Biochemist: The target is a DUF6438 domain-containing protein from a Flavobacteriales bacterium: MNKLFLILFSILLSCGLTKKANTSEIEFIISLQRTACFGTCPIYKIEIFSDGSGIYTGTRFVENIGITKFSLSETQLNLILTKAEAIGFTSMKEEYSEPISDLPTTFIQIKDKRIRDYTGAPKTLKNLENLIDQLYQKAIKQ

The starting design is a 66-residue minibinder: QELEYLKEFMKETEDITDYDDVDFLEEQFEKFEEFLKQGPTEEEVEEFFEQFKREYEELKRRKEQQ

Computed backbone of the complex, before any changes:
């Protein structure tokens, strides 16, 4: 009885430890997508996950066509997230659209908030979008 | 309180989005995060920002001389 009980107890501990190792979820948290215009606007998407891993998808008028994997440091990821909070990203409109033509639309998502940025967005939102671009560019030059 | 200091940092660095300045922004942000872990006084945080501003002005001067 004691030996069987000890064996079962050890198995349960192992399962619990395995579940602890698997409770670290990697989830999508940031995306930036730039779409077409009437000119040669770069068409691409940047997707970043909670562990700093990232996927770049280049479609047209970009240096890197196709899929490029990259990684951001914890500092770089925190920089994006902290800037988003500082500018009040979650309190911004879900859409910025004035009646202007021939401009690309940018989609930016951080966690559960997605913004369609066509025209008339605050400069602080534009600066956040540019920061994400610059950190990707830095990551691929390493 | 750390969040409010981090928001202040972002306000002070709002215009640092140029590719050549992003390395400086990242470096200063890392320094500031580590500095905040030391539990600084409000005066010490203000001194950090004064030093940050001096370093940024020096960076801009060097870039203009190139």
């Amino acid at each position: 009885m004691n030996k069987l009980f000890l064996i079962l107890f050890s198995i349960l501990l192992s399962c619990g430890l395995t579940k602890k190792a698997n409770t670290s979820e990697i989830e999508f948290i940031i995306s930036l997508q730039r779409t077409a215009c009437f000119g040669t606007c770069p068409i691409y998407k940047i997707e970043i996950f909670s562990d700093g891993s990232g996927i770049y998808t280049g479609t047209r008028f970009v240096e890197n066509i196709g899929i490029t994997k990259f990684s951001l440091s914890e500092t770089q990821l925190n920089l994006i997230l902290t800037k988003a909070e500082a500018i009040g990203f979650t309190s911004m409109k879900e859409e910025y659209s004035e009646p202007i033509s021939d401009l690309p639309t940018t989609f930016i998502q951080i966690k559960d908030k997605r913004i369609r940025d066509y025209t008339g967005a605050p400069k602080t939102l534009k600066n956040l979008e540019n920061l994400i671009d610059q950190l990707y560019q830095k990551a691929i030059k390493q | 309180q750390e969040l409010e200091y981090l928001k202040e940092f972002m306000k002070e660095t709002e215009d640092i989005t140029d590719y050549d300045d992003v390395d400086f922004l990242e470096e200063q942000f890392e320094k500031f995060e580590e500095f905040l872990k030391q539990g600084p006084t409000e005066e010490e945080v203000e001194e950090f920002f004064e030093q940050f501003k001096r370093e940024y002005e020096e960076l801009k001067r060097r870039k203009e001389q190139q």

How does it sit?

Structural biologist: All structures and outcomes here are computed, not measured. The binder lays its first two helices and their connecting loop against a helical face of the target. Its L6, M10, L25 and F29 cover the patch around target L79 and T82, while E14 pairs with target K83, and D23 and E26 with target K138. Throughout, residues we name from 75 upward are the target's, and lower numbers are the binder's.

Biochemist: What do L3Q, K7A, T17D and Y19E do together?

Structural biologist: The mutant is about level in the prediction, so the parent sequence stays. E19 gains a salt bridge to target K141, but E14 loses its bridge to K83, and these may offset each other.

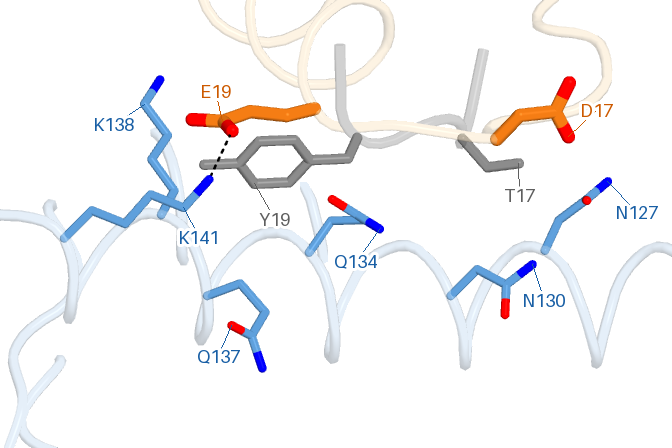
Y19E and T17D near target N127, Q134 and K141, with old side chains gray, new ones orange and target residues blue. Dashes in these pictures mark polar contacts in a single prediction; only those that persist from model to model count as bonds in the text.

Biochemist: And L6Q with Y19D?

Structural biologist: Predicted affinity decreases. D19 hydrogen-bonds to target Q134, but polar Q6 only grazes T82, where leucine made a nonpolar contact. E14 also loses its K83 bridge and a hydrogen bond to N127.

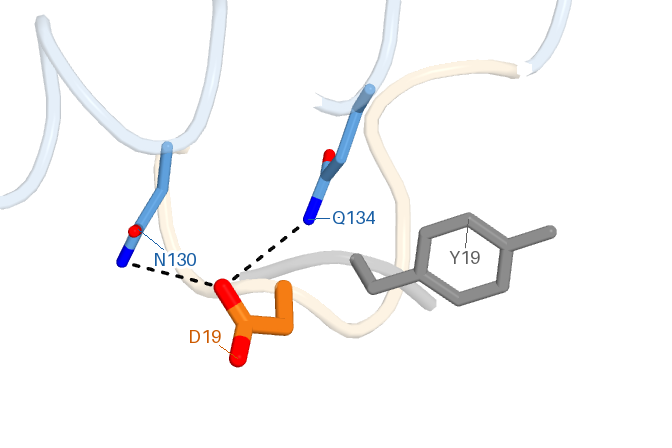
Y19D beside target N130 and Q134.

Biochemist: What about L3M and E14R?

Structural biologist: That mutant is inferior by the score. M3 hardly reaches target E85, and R14 gives up glutamate's bonds to K83 and N127. A positive charge probably sits poorly beside that lysine.

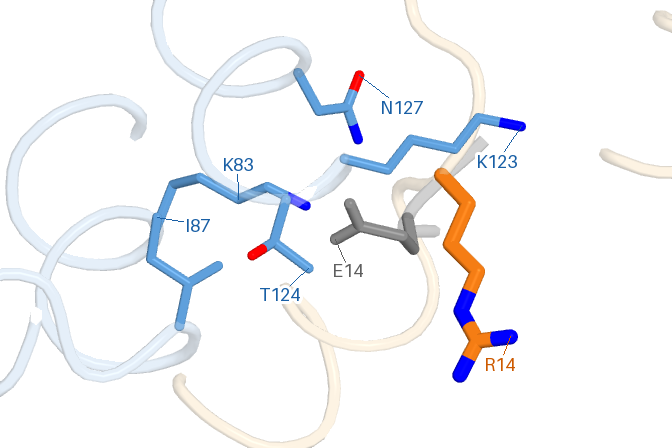
E14R near target K83, K123 and N127.

Biochemist: K7I, F29T and E30L?

Structural biologist: A predicted loss. The binder repositions, with I7 against target T82 and E85, and L30 against T75. The F29 ring spanned T75, N78, L79 and T82, whereas little threonine reaches only T75.

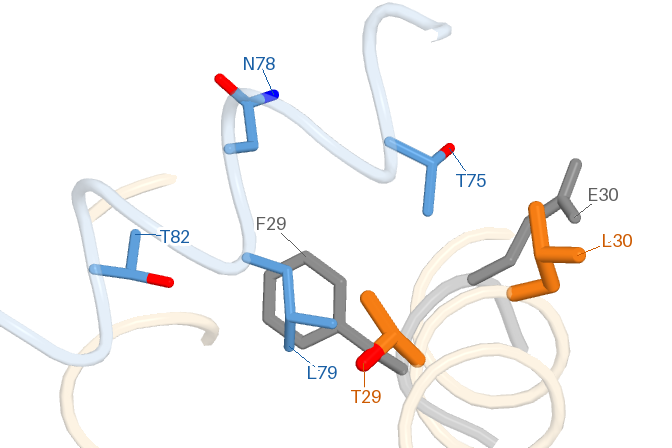
F29T and E30L by target T75, N78, L79 and T82.

Biochemist: How does D15F with E26D fare?

Structural biologist: The modelled interface deteriorates sharply, and the binder cannot be placed reliably. In the parent sequence, D15 has no lasting contact, while E26 links target Q76 and K138. Aspartate may be too short for that span, though the new phenylalanine could also matter.

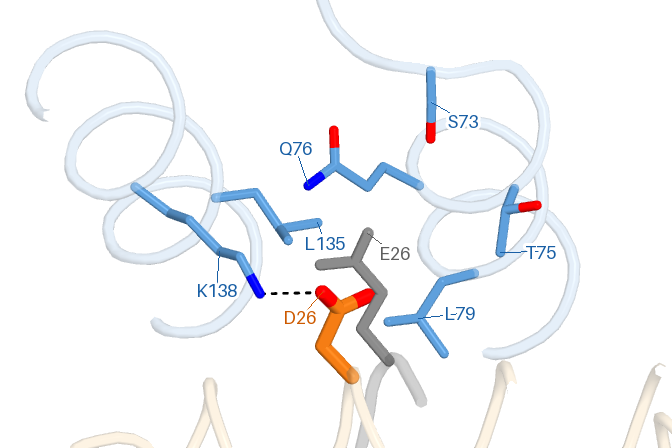
E26D near target Q76 and K138.

Biochemist: Take K7L, Y19H, F29L and E30M.

Structural biologist: They come out far behind in the prediction. The binder moves, and although L7 and M30 find contacts, H19 only brushes target Q134. L29 keeps T75 and L79 but drops N78 and T82, suggesting that this patch suits a broad ring.

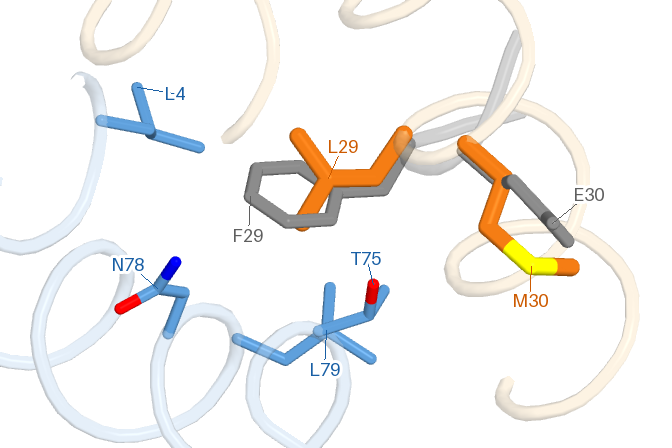
F29L and E30M by target T75, N78 and L79.

Biochemist: What happens with E14S, Y19F, L25N and E30Q?

Structural biologist: A large predicted loss, with no trustworthy binding arrangement. Serine removes the charge facing target K83, and asparagine puts a polar group where L25 met greasy L79. Either might contribute.

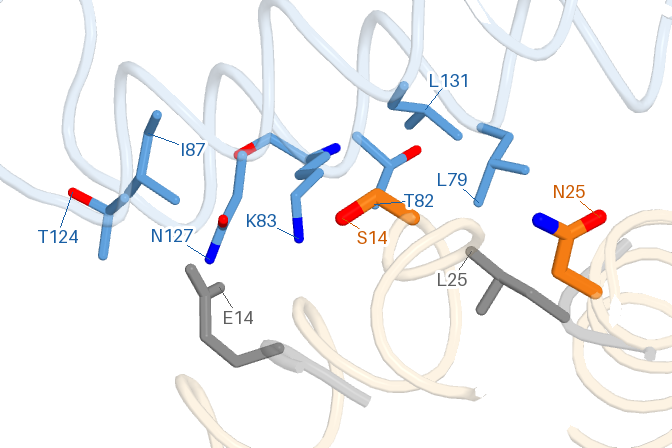
E14S and L25N near target L79, K83 and N127, with the mutant overlaid on the earlier pose.

Biochemist: And L3F plus D23I?

Structural biologist: Predicted affinity decreases steeply. F3 still rests against target E85, and I23 against K138, but isoleucine cannot form aspartate's salt bridge. E14 loses its K83 bridge too, so weaker charge pairing is a plausible cause.

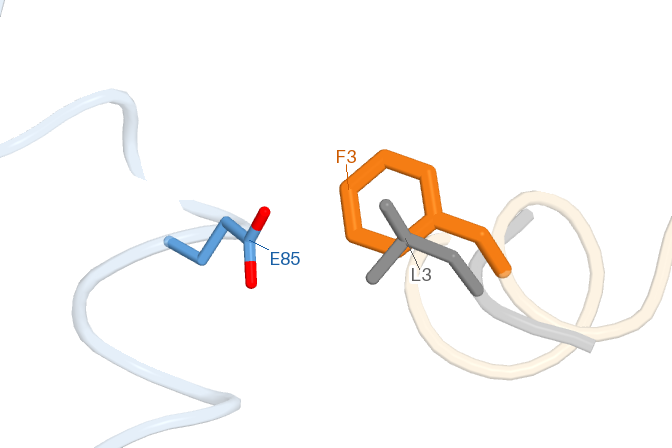
L3F beside target E85.

Biochemist: What of K11L and F29Y?

Structural biologist: The modelled interface improves, and this becomes the parent sequence. K11 had no consistent partner, whereas leucine meets nonpolar target A86 and I87. Y29 keeps a ring against N78 and L79 and adds a hydrogen bond to T82. Binder M10 and T13 gain hydrogen bonds to K83, although the E14 bridge goes. Either mutation could be responsible.

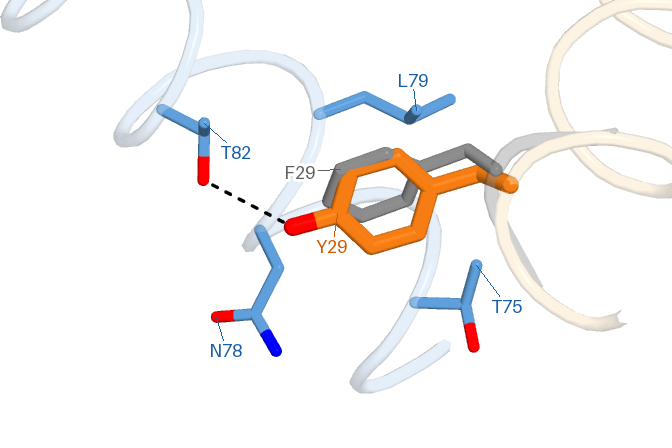
F29Y by target N78, L79 and T82.

Biochemist: Now L11G, I16V and Y29F?

Structural biologist: The mutant comes out behind in the prediction. G11 leaves target A86 and I87, the shorter V16 leaves L131 and Q134, and F29 lacks the hydroxyl to bond with T82. The M10 and T13 bonds to K83 also disappear.

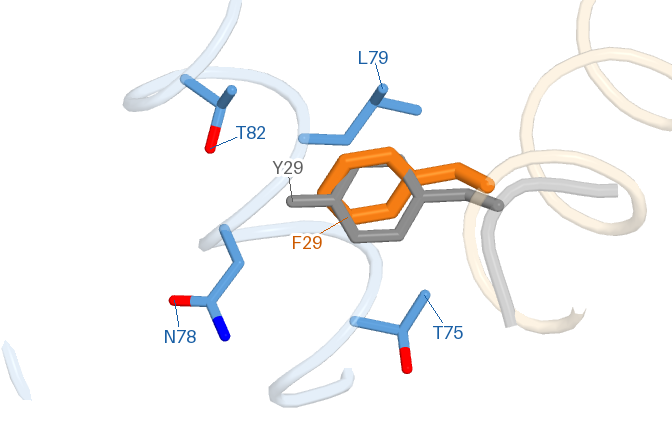
Y29F by target N78, L79 and T82.

Biochemist: And L11G with E14K, D18E and E30S?

Structural biologist: Far inferior by the score. E18 gains a salt bridge to target K123, but glycine again abandons A86 and I87. S30 loses glutamate's hydrogen bond to T75, and K14 brings a like charge near K83.

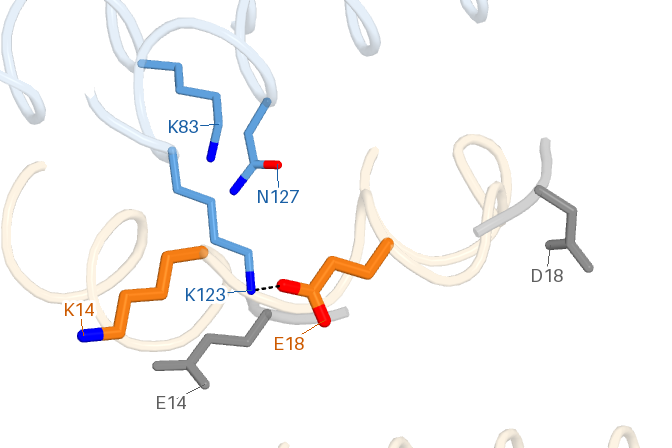
D18E and E14K near target K83, K123 and N127.

Biochemist: What do T17D, V22L, Q28E and K53R give?

Structural biologist: A predicted gain, and all four are carried forward. Valine touched target Q134 and L135, and the longer L22 reaches K138 as well, perhaps filling that space better. D17 only skims Q134, as threonine did, and E28 and R53 have no regular target partner, so contacts cannot explain any part they play.

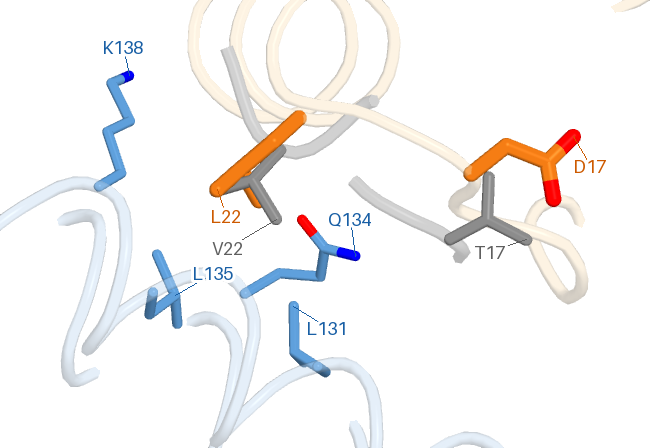
V22L and T17D near target Q134, L135 and K138.

Biochemist: How about L6D, E14R and E26M?

Structural biologist: Predicted affinity decreases greatly, and the binder's placement becomes uncertain. Methionine cannot reproduce E26's polar links to target Q76 and K138. D6 puts a charge by the T82 patch, and R14 could repel nearby lysines.

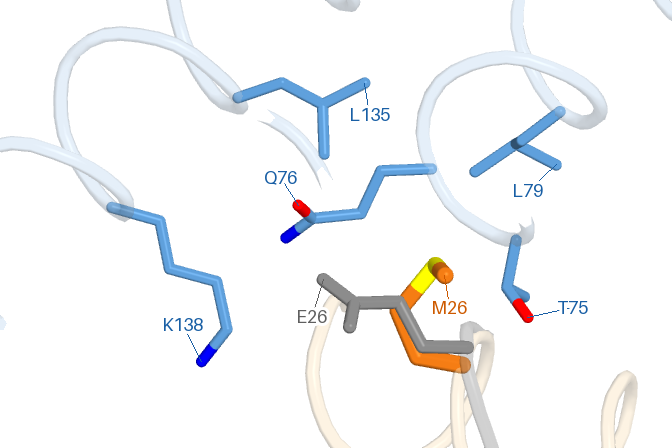
E26M near target Q76 and K138.

Biochemist: K7Q, D15W, Y19E and E30T?

Structural biologist: These fall well behind in the prediction. Q7 hydrogen-bonds to target E85, and E19 pairs with K141. But W15 forfeits the salt bridge D15 makes to K123 in the parent sequence, and T30 loses the T75 hydrogen bond. Several backbone hydrogen bonds go too.

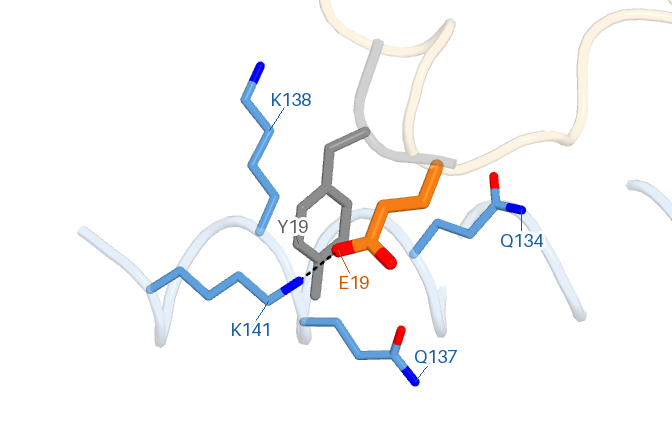
Y19E near target Q137, K138 and K141.

Biochemist: What about T13V and E14D?

Structural biologist: Predicted affinity is essentially unchanged, so neither is kept. V13 preserves the backbone hydrogen bond to target K83, which apparently needs no threonine hydroxyl. D14 makes a backbone hydrogen bond with N127, which E14 only grazed.

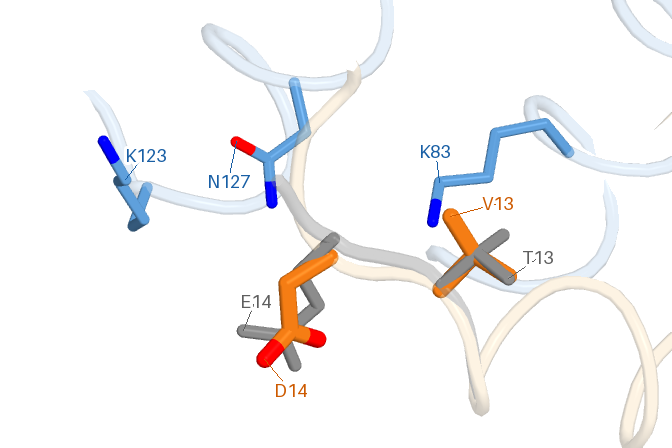
E14D and T13V near target K83 and N127.

Biochemist: And Y19E with E33V?

Structural biologist: A near tie by the score, leaving the parent sequence in place. E19 trades tyrosine's contact with target Q137, K138 and K141 for K138 contact and a K141 salt bridge, seemingly an even exchange. Position 33 stays off the target.

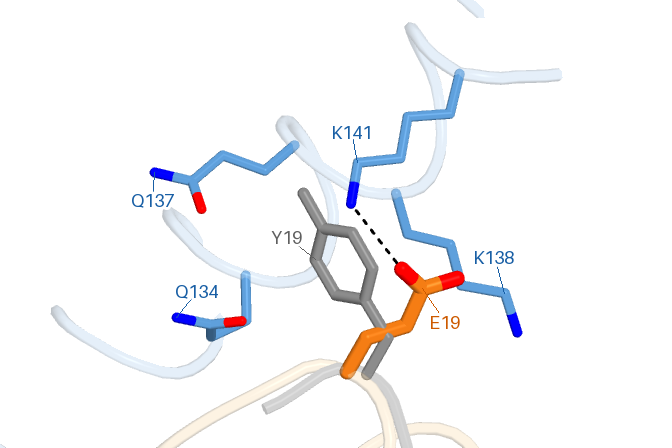
Y19E beside target Q137, K138 and K141.

Biochemist: What comes of M10F, L11E, Y19D and L22P?

Structural biologist: The modelled interface deteriorates markedly. The binder settles differently, and while F10 covers methionine's patch plus target A86, E11 and D19 lose their hold on the target. P22 keeps Q134 but drops L135 and K138, and proline may also distort the second helix.

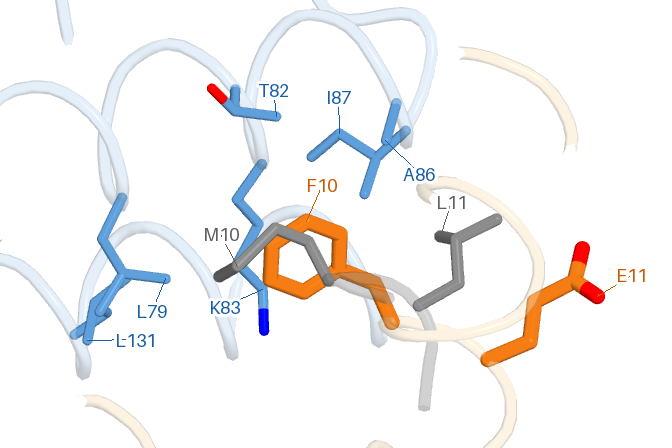
M10F and L11E near target L79, T82, K83 and A86.

Biochemist: And L3Q, E14D and Y19D?

Structural biologist: The mutant is superior by the score, and all three are kept. Q3 hydrogen-bonds to target E85, which leucine scarcely reached. D14 turns glutamate's glancing contacts into a K83 salt bridge and an N127 hydrogen bond. D19 replaces the ring with a charge that pairs with K141. Each mutation also appears in level or losing mutants, so the benefit probably depends on context.

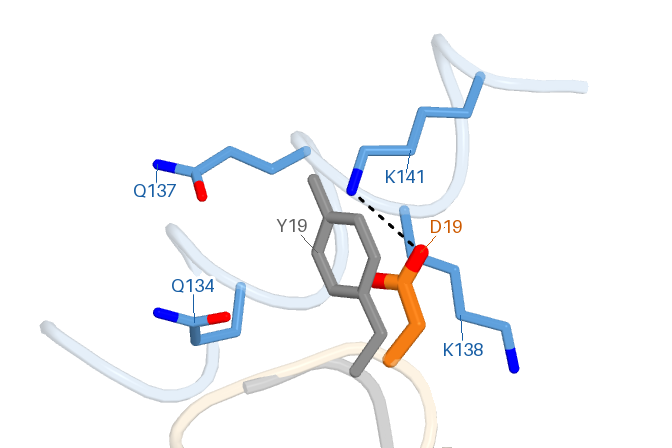
Y19D beside target K138 and K141.

Biochemist: Which design is best overall?

Structural biologist: That last mutant: QEQEYLKEFMLETDDIDDDDDLDFLEEEYEKFEEFLKQGPTEEEVEEFFEQFRREYEELKRRKEQQ

It carries L3Q, K11L, E14D, T17D, Y19D, V22L, Q28E, F29Y and K53R. It comes out far ahead of the start in the prediction, with a confidently modelled interface.

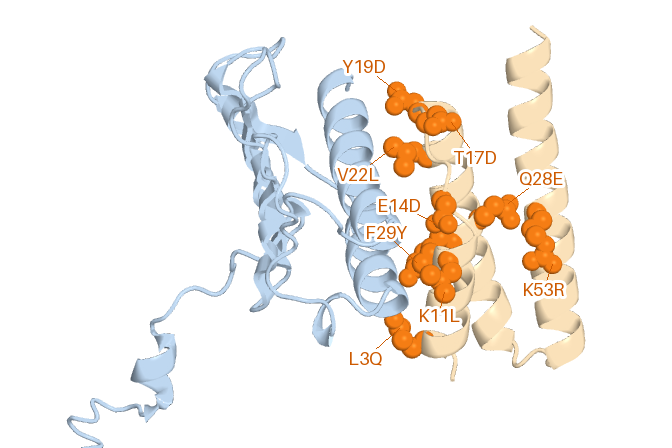
The final complex, with the target pale blue, the binder pale orange and side chains that differ from the start as orange spheres.

Biochemist: So what does this target want from a binder?

Structural biologist: The predictions favor a nonpolar center edged with acids, though the mutations come in groups, so individual roles are inferred. In the center, they favor binder M10 and L25 over target L79, leucine at 11 against A86, leucine at 22 against L135, and a ring at 29, with tyrosine able to bond to T82.

Around it, they favor acids at binder 14, 23 and 26 facing target K83 and K138, with full-length glutamate at 26 also reaching Q76. E30 bonds to T75, Q3 to E85, and the binder's loop makes backbone hydrogen bonds with K83 and N130. Position 19 accepts tyrosine or an acid facing K141.

The predictions argue against positive charge at 14, bulky aromatics at 15, polar replacements at 6 or 25, glycine at 11, proline at 22, smaller side chains at 29, and removing the acids at 23 and 26.